The target is a response regulator receiver protein from Cyanophyceae.

Target sequence: MNHVLRVGIVDDHELTRAALKLALLQDSSLEVIFSATNGNEAIEMVKEHDPDVIIIDLQMPSLDGLSASTQIKTLNSKTKIIIYSSVEDPQVEVMVQTAPVDAFCPKNAPTETLVSLIKELGKTQD

Starting minibinder: SYLLRRLLSADFSDLDDDDLLVVRRAVHAGRGEITEEELESFDRDVDRVMEENRRRRRRRRRRRQ

Folding the sequences together gives this model.
């Protein structure tokens, strides 16, 4: 029996959001249930939809992304957070060390790497 | 699909190389729904933007010297 994991996408770039939706829809065990353009919208969507996993891009303002991750975890949600960003982004090291996030996936990795992370994190229950 | 058509007609000039790779991989995964001509035109557009990105990086290095 396959669980369908409910996924949210957070990225301020419309084309990247569209590409991620298209890529994730190739896997029938995943459902993209919302996309958000910034951290404040992401917090609202997590409250409303309670996703299993969210994918947050660091190409948004980094302070907004850090604050959003922290507030999402404070909601006491079981939502898992994947940071999805450029390997050359210097903010990655800061975000990994200071934000309450569950995984990092570089954007230059194959899509299968991101999908595997979503499935690994979605399987863990509290 | 609607998402694929949106990506084929989009202006990528604001994307960095890593975002361009995300977009390219997504379109290539859906290539069975589009013509070879559409895919080739899309790949040319992506290549053009990547070259523009490289030119911007070279100009930035020269100005910092």
């Amino acid at each position: 029996m396959n669980h369908v994991l409910r996924v949210g996408i957070v990225d301020d770039h419309e084309l990247t959001r569209a590409a991620l939706k298209l890529a994730l829809l190739q896997d029938s065990s995943l459902e993209v249930i919302f996309s958000a353009t910034n951290g404040n919208e992401a917090i609202e969507m997590v409250k409303e939809h309670d996703p299993d996993v969210i994918i947050i891009d660091l190409q948004m303002p980094s302070l907004d992304g850090l604050s959003a991750s922290t507030q999402i975890k404070t909601l006491n949600s079981k939502t898992k957070i994947i940071i999805y960003s450029s390997v050359e982004d210097p903010q990655v090291e800061v975000m990994v060390q200071t934000a309450p996030v569950d995984a990092f996936c570089p954007k230059n990795a194959p899509t299968e790497t991101l999908v595997s992370l979503i499935k690994e994190l979605g399987k863990t229950q509290d | 699909s609607y998402l694929l058509r949106r990506l084929l007609s989009a202006d990528f000039s604001d994307l960095d190389d890593d975002d361009l790779l995300v977009v390219r991989r997504a379109v290539h995964a859906g290539r069975g729904e589009i013509t070879e001509e559409e895919l080739e035109s899309f790949d040319r557009d992506v290549d053009r933007v990547m070259e523009e990105n490289r030119r911007r990086r070279r100009r930035r290095r020269r100005r910092r010297q």

Every structure and outcome here is a computational prediction, and none comes from an assay.

What does F12I+L15F+R25N do to the starting binder? The modelled interface deteriorates. In the binder's loop, I12 gives up the contact F12 makes with target L15, while F15 keeps the leucine's partners, target H13 and L15. In helix 2, N25 still hydrogen-bonds around target A109 and T111 but cannot match arginine's reach to Y84 and the K107 backbone. Either loss could matter, and the start remains the working design.

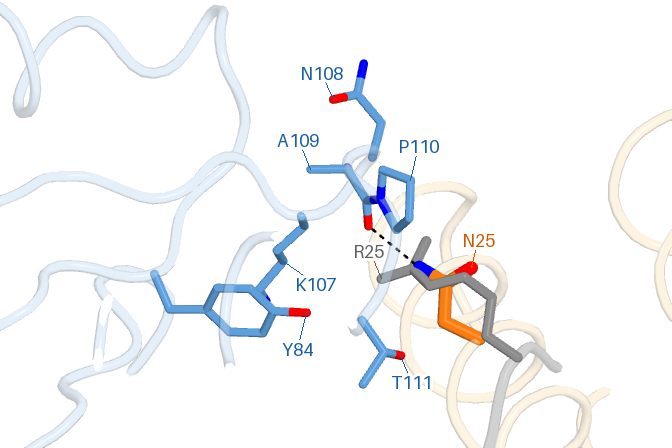
R25N beside target Y84, K107, A109 and T111, with the old side chain gray, the new one orange and target residues blue. Here and below, any dashes link polar atoms that lie close in one sampled model; the discussion ignores those that don't recur across predictions.

How does R6Q+D18R fare? It is a far poorer predicted binder, with no reliable placement on the target. Binder R6 ordinarily forms a salt bridge with target E14, and binder D18 hydrogen-bonds to target S86. A long, positive arginine at 18 might clash or be repelled near target K107, though without a dependable model this is conjecture.

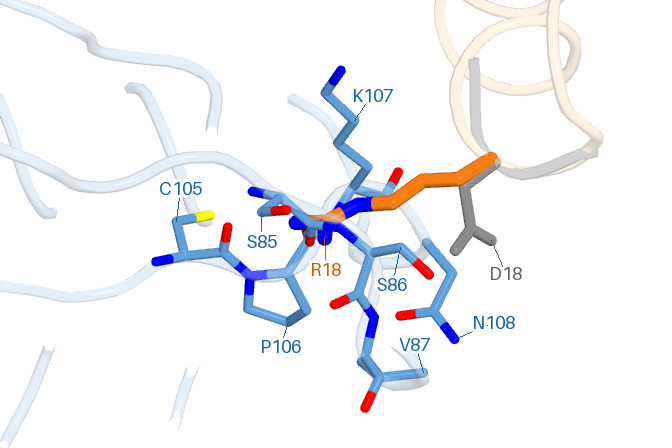
D18R, laid onto the earlier design's pose, near target S86, K107 and N108.

What comes of L4D+D16V+R25K? The mutant is inferior by the score. Binder D4 still lies against target L22, but a charged group is generally a poor partner for leucine. K25 keeps the backbone hydrogen bonds to target K107 and A109 while losing those to Y84 and T111, and binder L21 slips off target N108. Position 16 has no consistent contact either way.

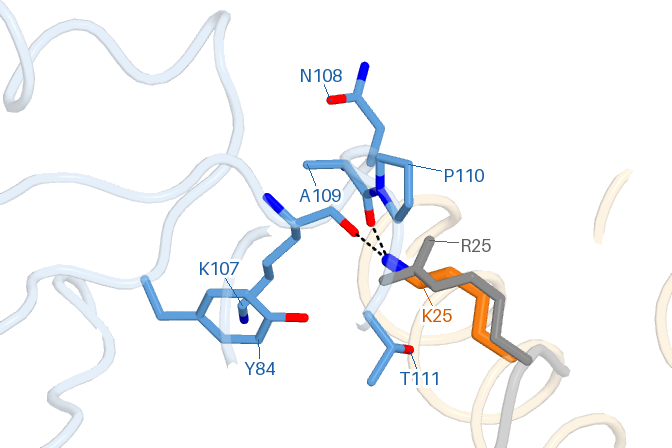
R25K with target Y84, K107, A109 and T111.

Does F12Q+D16S+E36D make a difference? It is predicted to be neutral, and the working design stays. Binder Q12 only grazes target L15, where phenylalanine rests firmly, and positions 16 and 36 make no lasting contact. Binder R25 also loses its hydrogen bond to target T111. Neither that bond nor the ring at 12 appears essential.

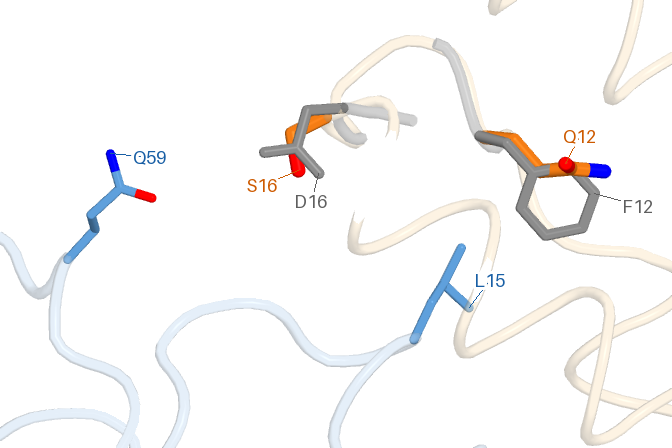
F12Q and D16S near target L15 and Q59.

And L3M+D11E+L15A? This combination is expected to hurt. In helix 1, M3 keeps target K21 and L22 but loses A18. In the loop, alanine is too short to cover target H13 and L15 as the binder's leucine does, and E11 stays as peripheral as the aspartate. Thinner nonpolar coverage plausibly outweighs a new hydrogen bond from binder D19 to target T16.

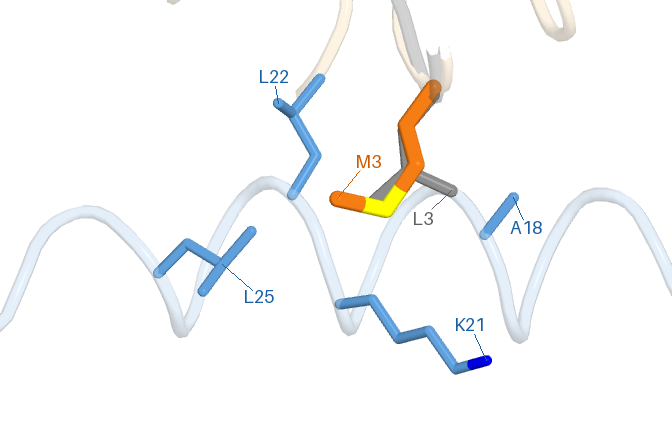
L3M with target A18, K21, L22 and L25.

What happens with L3Y+R25N+E38Q? The modelled interface improves, and this mutant becomes the working design. Binder Y3 meets the same target residues as leucine, A18, K21 and L22, with a broader surface. N25 retains only a hydrogen bond to the target's A109 backbone, and Q38 is away from the interface. The ring may be responsible, but the contacts do not settle it. R25N has now appeared with opposite outcomes, so the arginine's network is evidently dispensable.

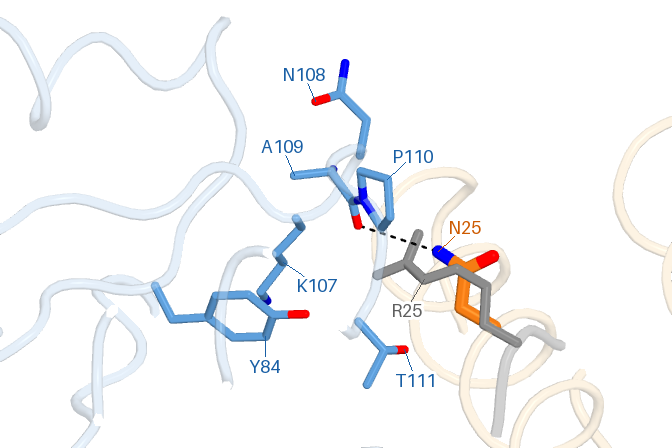
R25N beside target Y84, K107, A109 and T111.

Where does Y3W+L7Y+V22D lead? It is predicted to be strongly deleterious, and no credible complex emerges. In the working design, binder L7 fits against target L15, A18 and A19, and binder V22 against target Y84 and K107. Larger rings at 3 and 7 could crowd the target helix, while aspartate at 22 would put charge into a nonpolar contact.

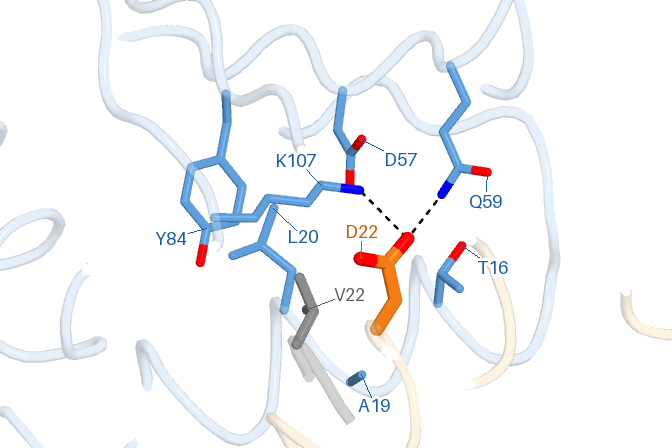
V22D among target L20, D57, Y84 and K107.

What is the effect of R6Q+G30A? The mutant is a better predicted binder and is carried forward. Binder Q6 trades the salt bridge with target E14 for a hydrogen bond. In helix 2, G30 only brushes target Q26, whereas A30 sets a methyl group against target L22 and should also steady the helix. Since R6Q is tolerated here, D18R becomes the likelier culprit in their earlier pairing.

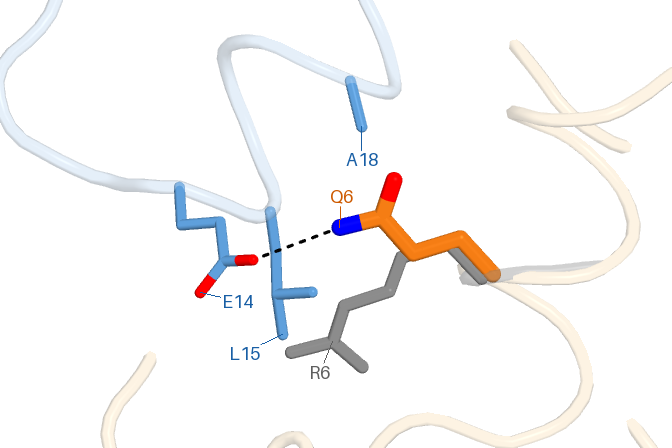
R6Q with target E14, L15 and A18.

How does the working design take Y3M+L15F+D19E? The modelled interface deteriorates sharply. Binder M3 touches target K21 and L22 but leaves A18, as does binder L7. F15 keeps the leucine's partners. E19 still meets target T16 but loses the salt bridge to target K107, suggesting that this site needs aspartate's shorter reach as well as its charge. The other replacements have both appeared in inferior mutants, so the blame may be shared.

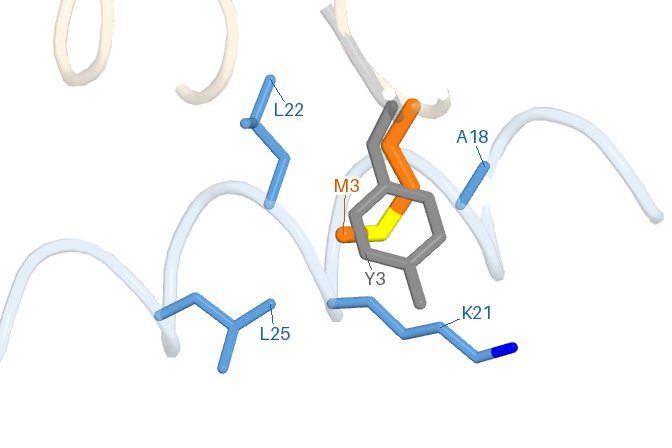
Y3M with target A18, K21, L22 and L25.

What if the starting residues return, through Y3L+Q6R? The mutant is about level by the score and is not adopted. Binder L3 covers target A18 and K21, as tyrosine does, and adds L22, while R6 restores the salt bridge with target E14. Unless the effects cancel, both positions accept either residue, which points toward G30A as the source of the preceding gain.

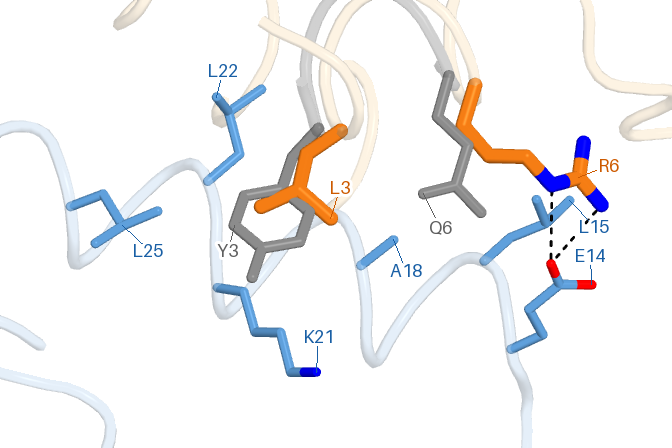
Y3L and Q6R along target E14, A18, K21 and L22.

What follows from A10R+A26L? The pair is expected to hurt badly, and the binder finds no trustworthy position. Both alanines sit directly against the target, binder A10 on L15 and binder A26 on A19. Such close approaches probably leave little room for larger side chains, although either replacement could be at fault.

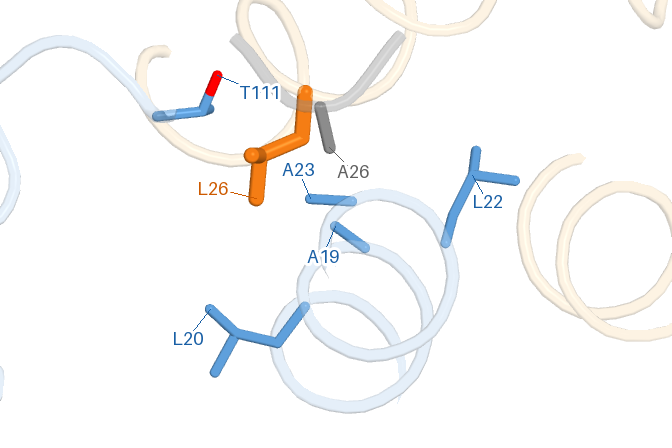
A26L near target A19, L20, L22 and A23.

How about Y3A+A26W? This is a much poorer predicted binder, again without a dependable complex. Alanine at binder position 3 removes the ring that covers target A18 and K21, while tryptophan at 26 brings great bulk opposite target A19. The result is consistent with a tight space at 26, without isolating it.

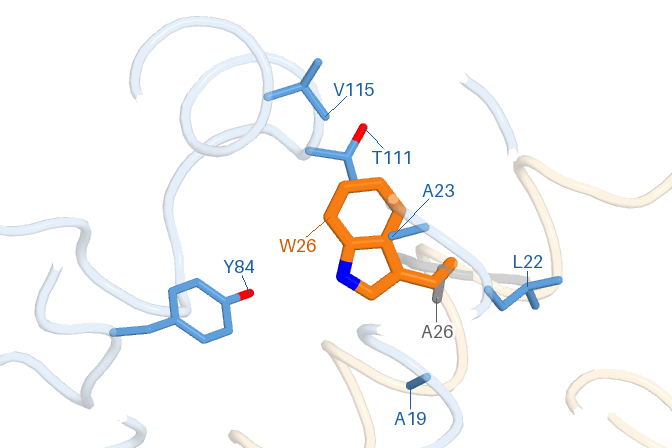
A26W near target A19, A23, Y84 and T111.

What does D18G+L21H+A29L bring? It is superior by the score and takes over as the working design. Binder A29 scarcely reaches target Q26, but L29 extends across target A23, Q26 and T111. G18 stays at the fringe of target S86 and K107, and H21 keeps leucine's contact with target N108. Binder D19 also gains a hydrogen bond to target T16. The added surface at 29 is the most visible explanation, though it is not tested alone.

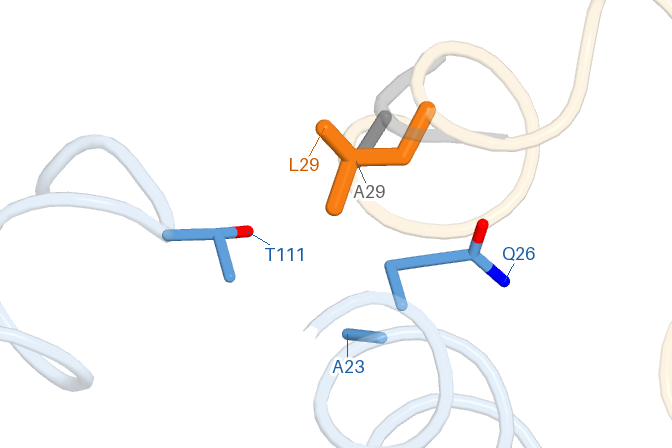
A29L with target A23, Q26 and T111.

What results from L7G+D11S+A30L? The set is predicted to be highly deleterious. Glycine strips away binder L7's hold on target L15, A18 and A19 and may loosen helix 1, whose Y3 and Q6 also lose their contacts with target A18, K21 and E14. S11 gives up only a glancing touch, and L30 still meets target L22. New contacts from binder V23 and L29 do not compensate, so L7 looks like an anchor.

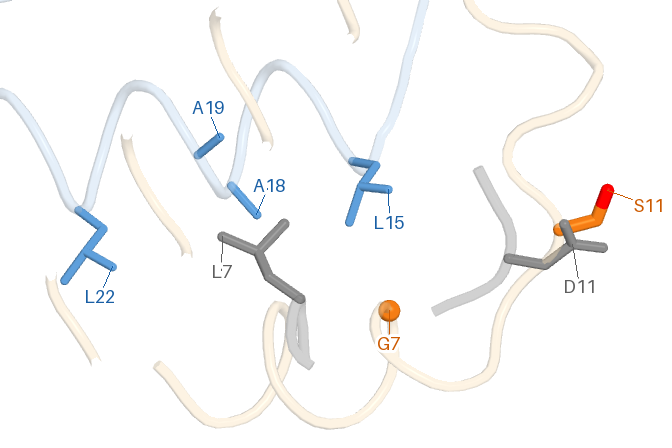
L7G and D11S near target L15, A18, A19 and L22.

How does Y3F+D16E+V22D compare? It is far inferior by the score. Binder F3 preserves the ring's contacts, but E16 loses the hydrogen bond that D16 now makes with target S86. D22 forms a salt bridge with target K107 and a hydrogen bond to Y84, yet abandons L20 and sits near the negative D57. Binder D19 and H21 also lose interactions. The new polar bonds probably cannot repay the cost of burying a charge beside another acid.

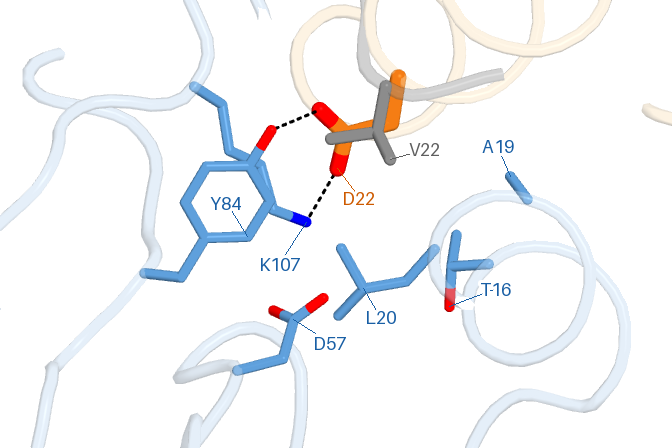
V22D among target L20, D57, Y84 and K107.

What about E33Q+V49A+M50F? It is predicted to be beneficial, and the mutant becomes the working design. Binder Q33 comes lightly into contact with target Q26, while positions 49 and 50, in helix 3, have no consistent target contact before or after. The contacts explain little here, and an effect on the binder's own fold or charge is possible.

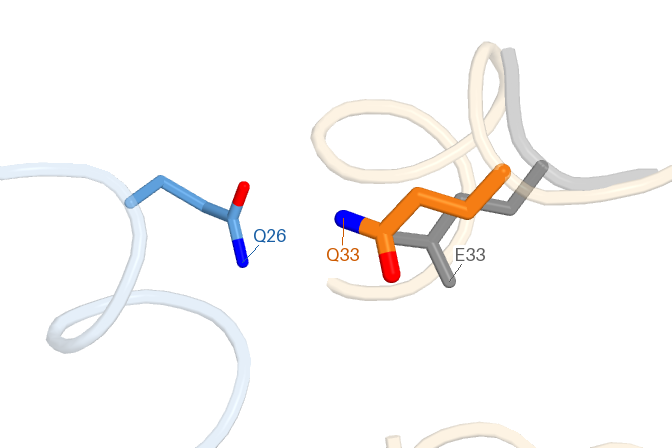
E33Q beside target Q26.

What do the tyrosines of D16Y+G18Y+V22Y do? The modelled interface deteriorates greatly. Binder Y16 loses the hydrogen bond to target S86, while Y18 settles against Q59 and S86. Y22 hydrogen-bonds to the target's A19 and L20 backbone but gives up valine's contact with K107. Binder D19 loses its bond to target T16, and H21 leaves N108, suggesting that the rings displace helix 2 even as they make contacts of their own.

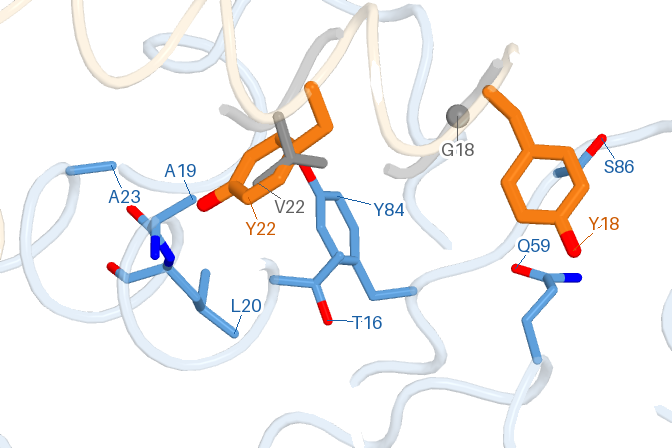
V22Y and G18Y with target A19, L20, Q59, Y84 and S86.

How does D14L+D19A+H21R turn out? It is a poorer predicted binder. Binder L14 drops a faint contact with target H13, and R21 keeps histidine's contact with target N108. The clearest change is at binder position 19, where alanine forfeits the salt bridge to target K107 and the hydrogen bond to T16. These seem worth more than relief from the like charge of target D11.

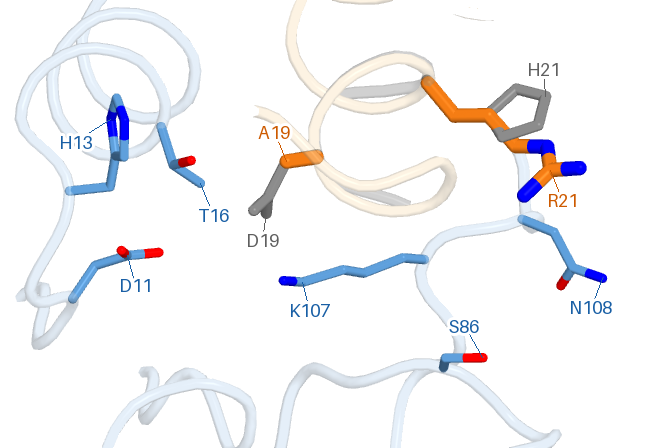
D19A and H21R near target D11, T16, K107 and N108.

What is the outcome of Q6E+L7K+A26R? The replacements are expected to hurt severely, and no reliable complex is found. Binder E6 would face the like-charged target E14, K7 would bring charge to the patch of target L15, A18 and A19, and R26 would crowd target A19. Any of these could account for it.

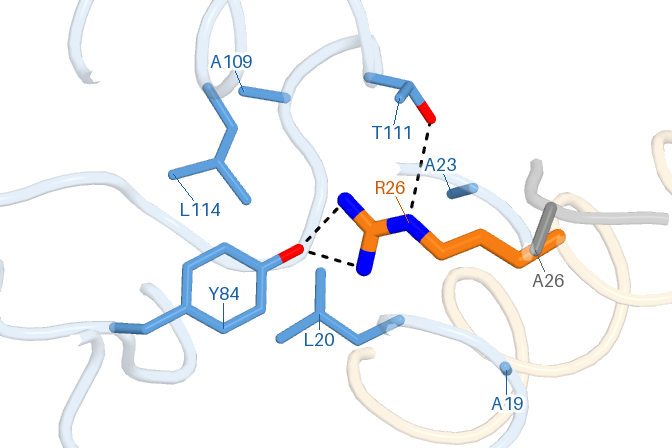
A26R near target A19, L20, A23 and Y84.

Which design comes out best overall? It is the mutant that adds E33Q+V49A+M50F to the earlier L3Y+R25N+E38Q, R6Q+G30A and D18G+L21H+A29L. It is a far better predicted binder than the start, and its interface is modelled with confidence.

Its sequence is: SYYLRQLLSADFSDLDDGDLHVVRNAVHLARGQITEEQLESFDRDVDRAFEENRRRRRRRRRRRQ

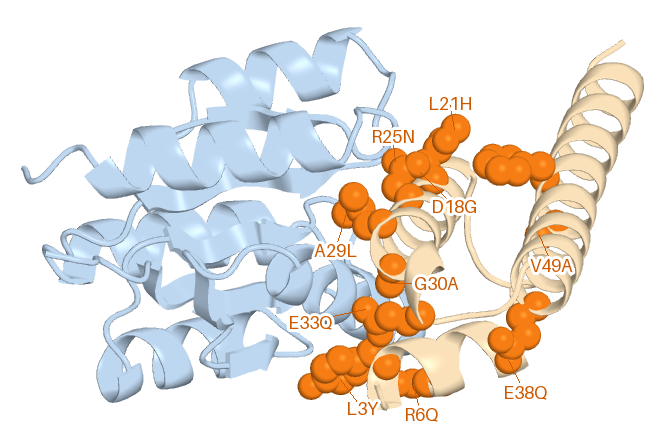
The whole final complex, with the target pale blue, the binder pale orange and side chains that differ from the start as orange spheres.

What does this target want from a binder? The predictions favor close nonpolar coverage of the target helix that carries L15, A18, A19 and L22. On the binder, that means leucine at 7, tyrosine or leucine at 3, and leucines at 4 and 15. They favor small residues at 10 and 26, a compact valine at 22 against target L20, Y84 and K107, alanine at 30 against L22, and leucine at 29 toward A23 and Q26.

Among polar contacts, they favor aspartate at binder position 19 for target K107 and T16, and glutamine or arginine at 6 for E14. Aspartate at 16 can bond to target S86, and position 25 does not need arginine.

They disfavor charge at binder positions 7 and 22, bulk at 18, 22 and 26, and drastic shortening at 3, 7 or 15. These preferences are inferred from replacements made in groups, but extra hydrogen bonds and salt bridges repeatedly fail to rescue a mutant whose modelled fit is disturbed.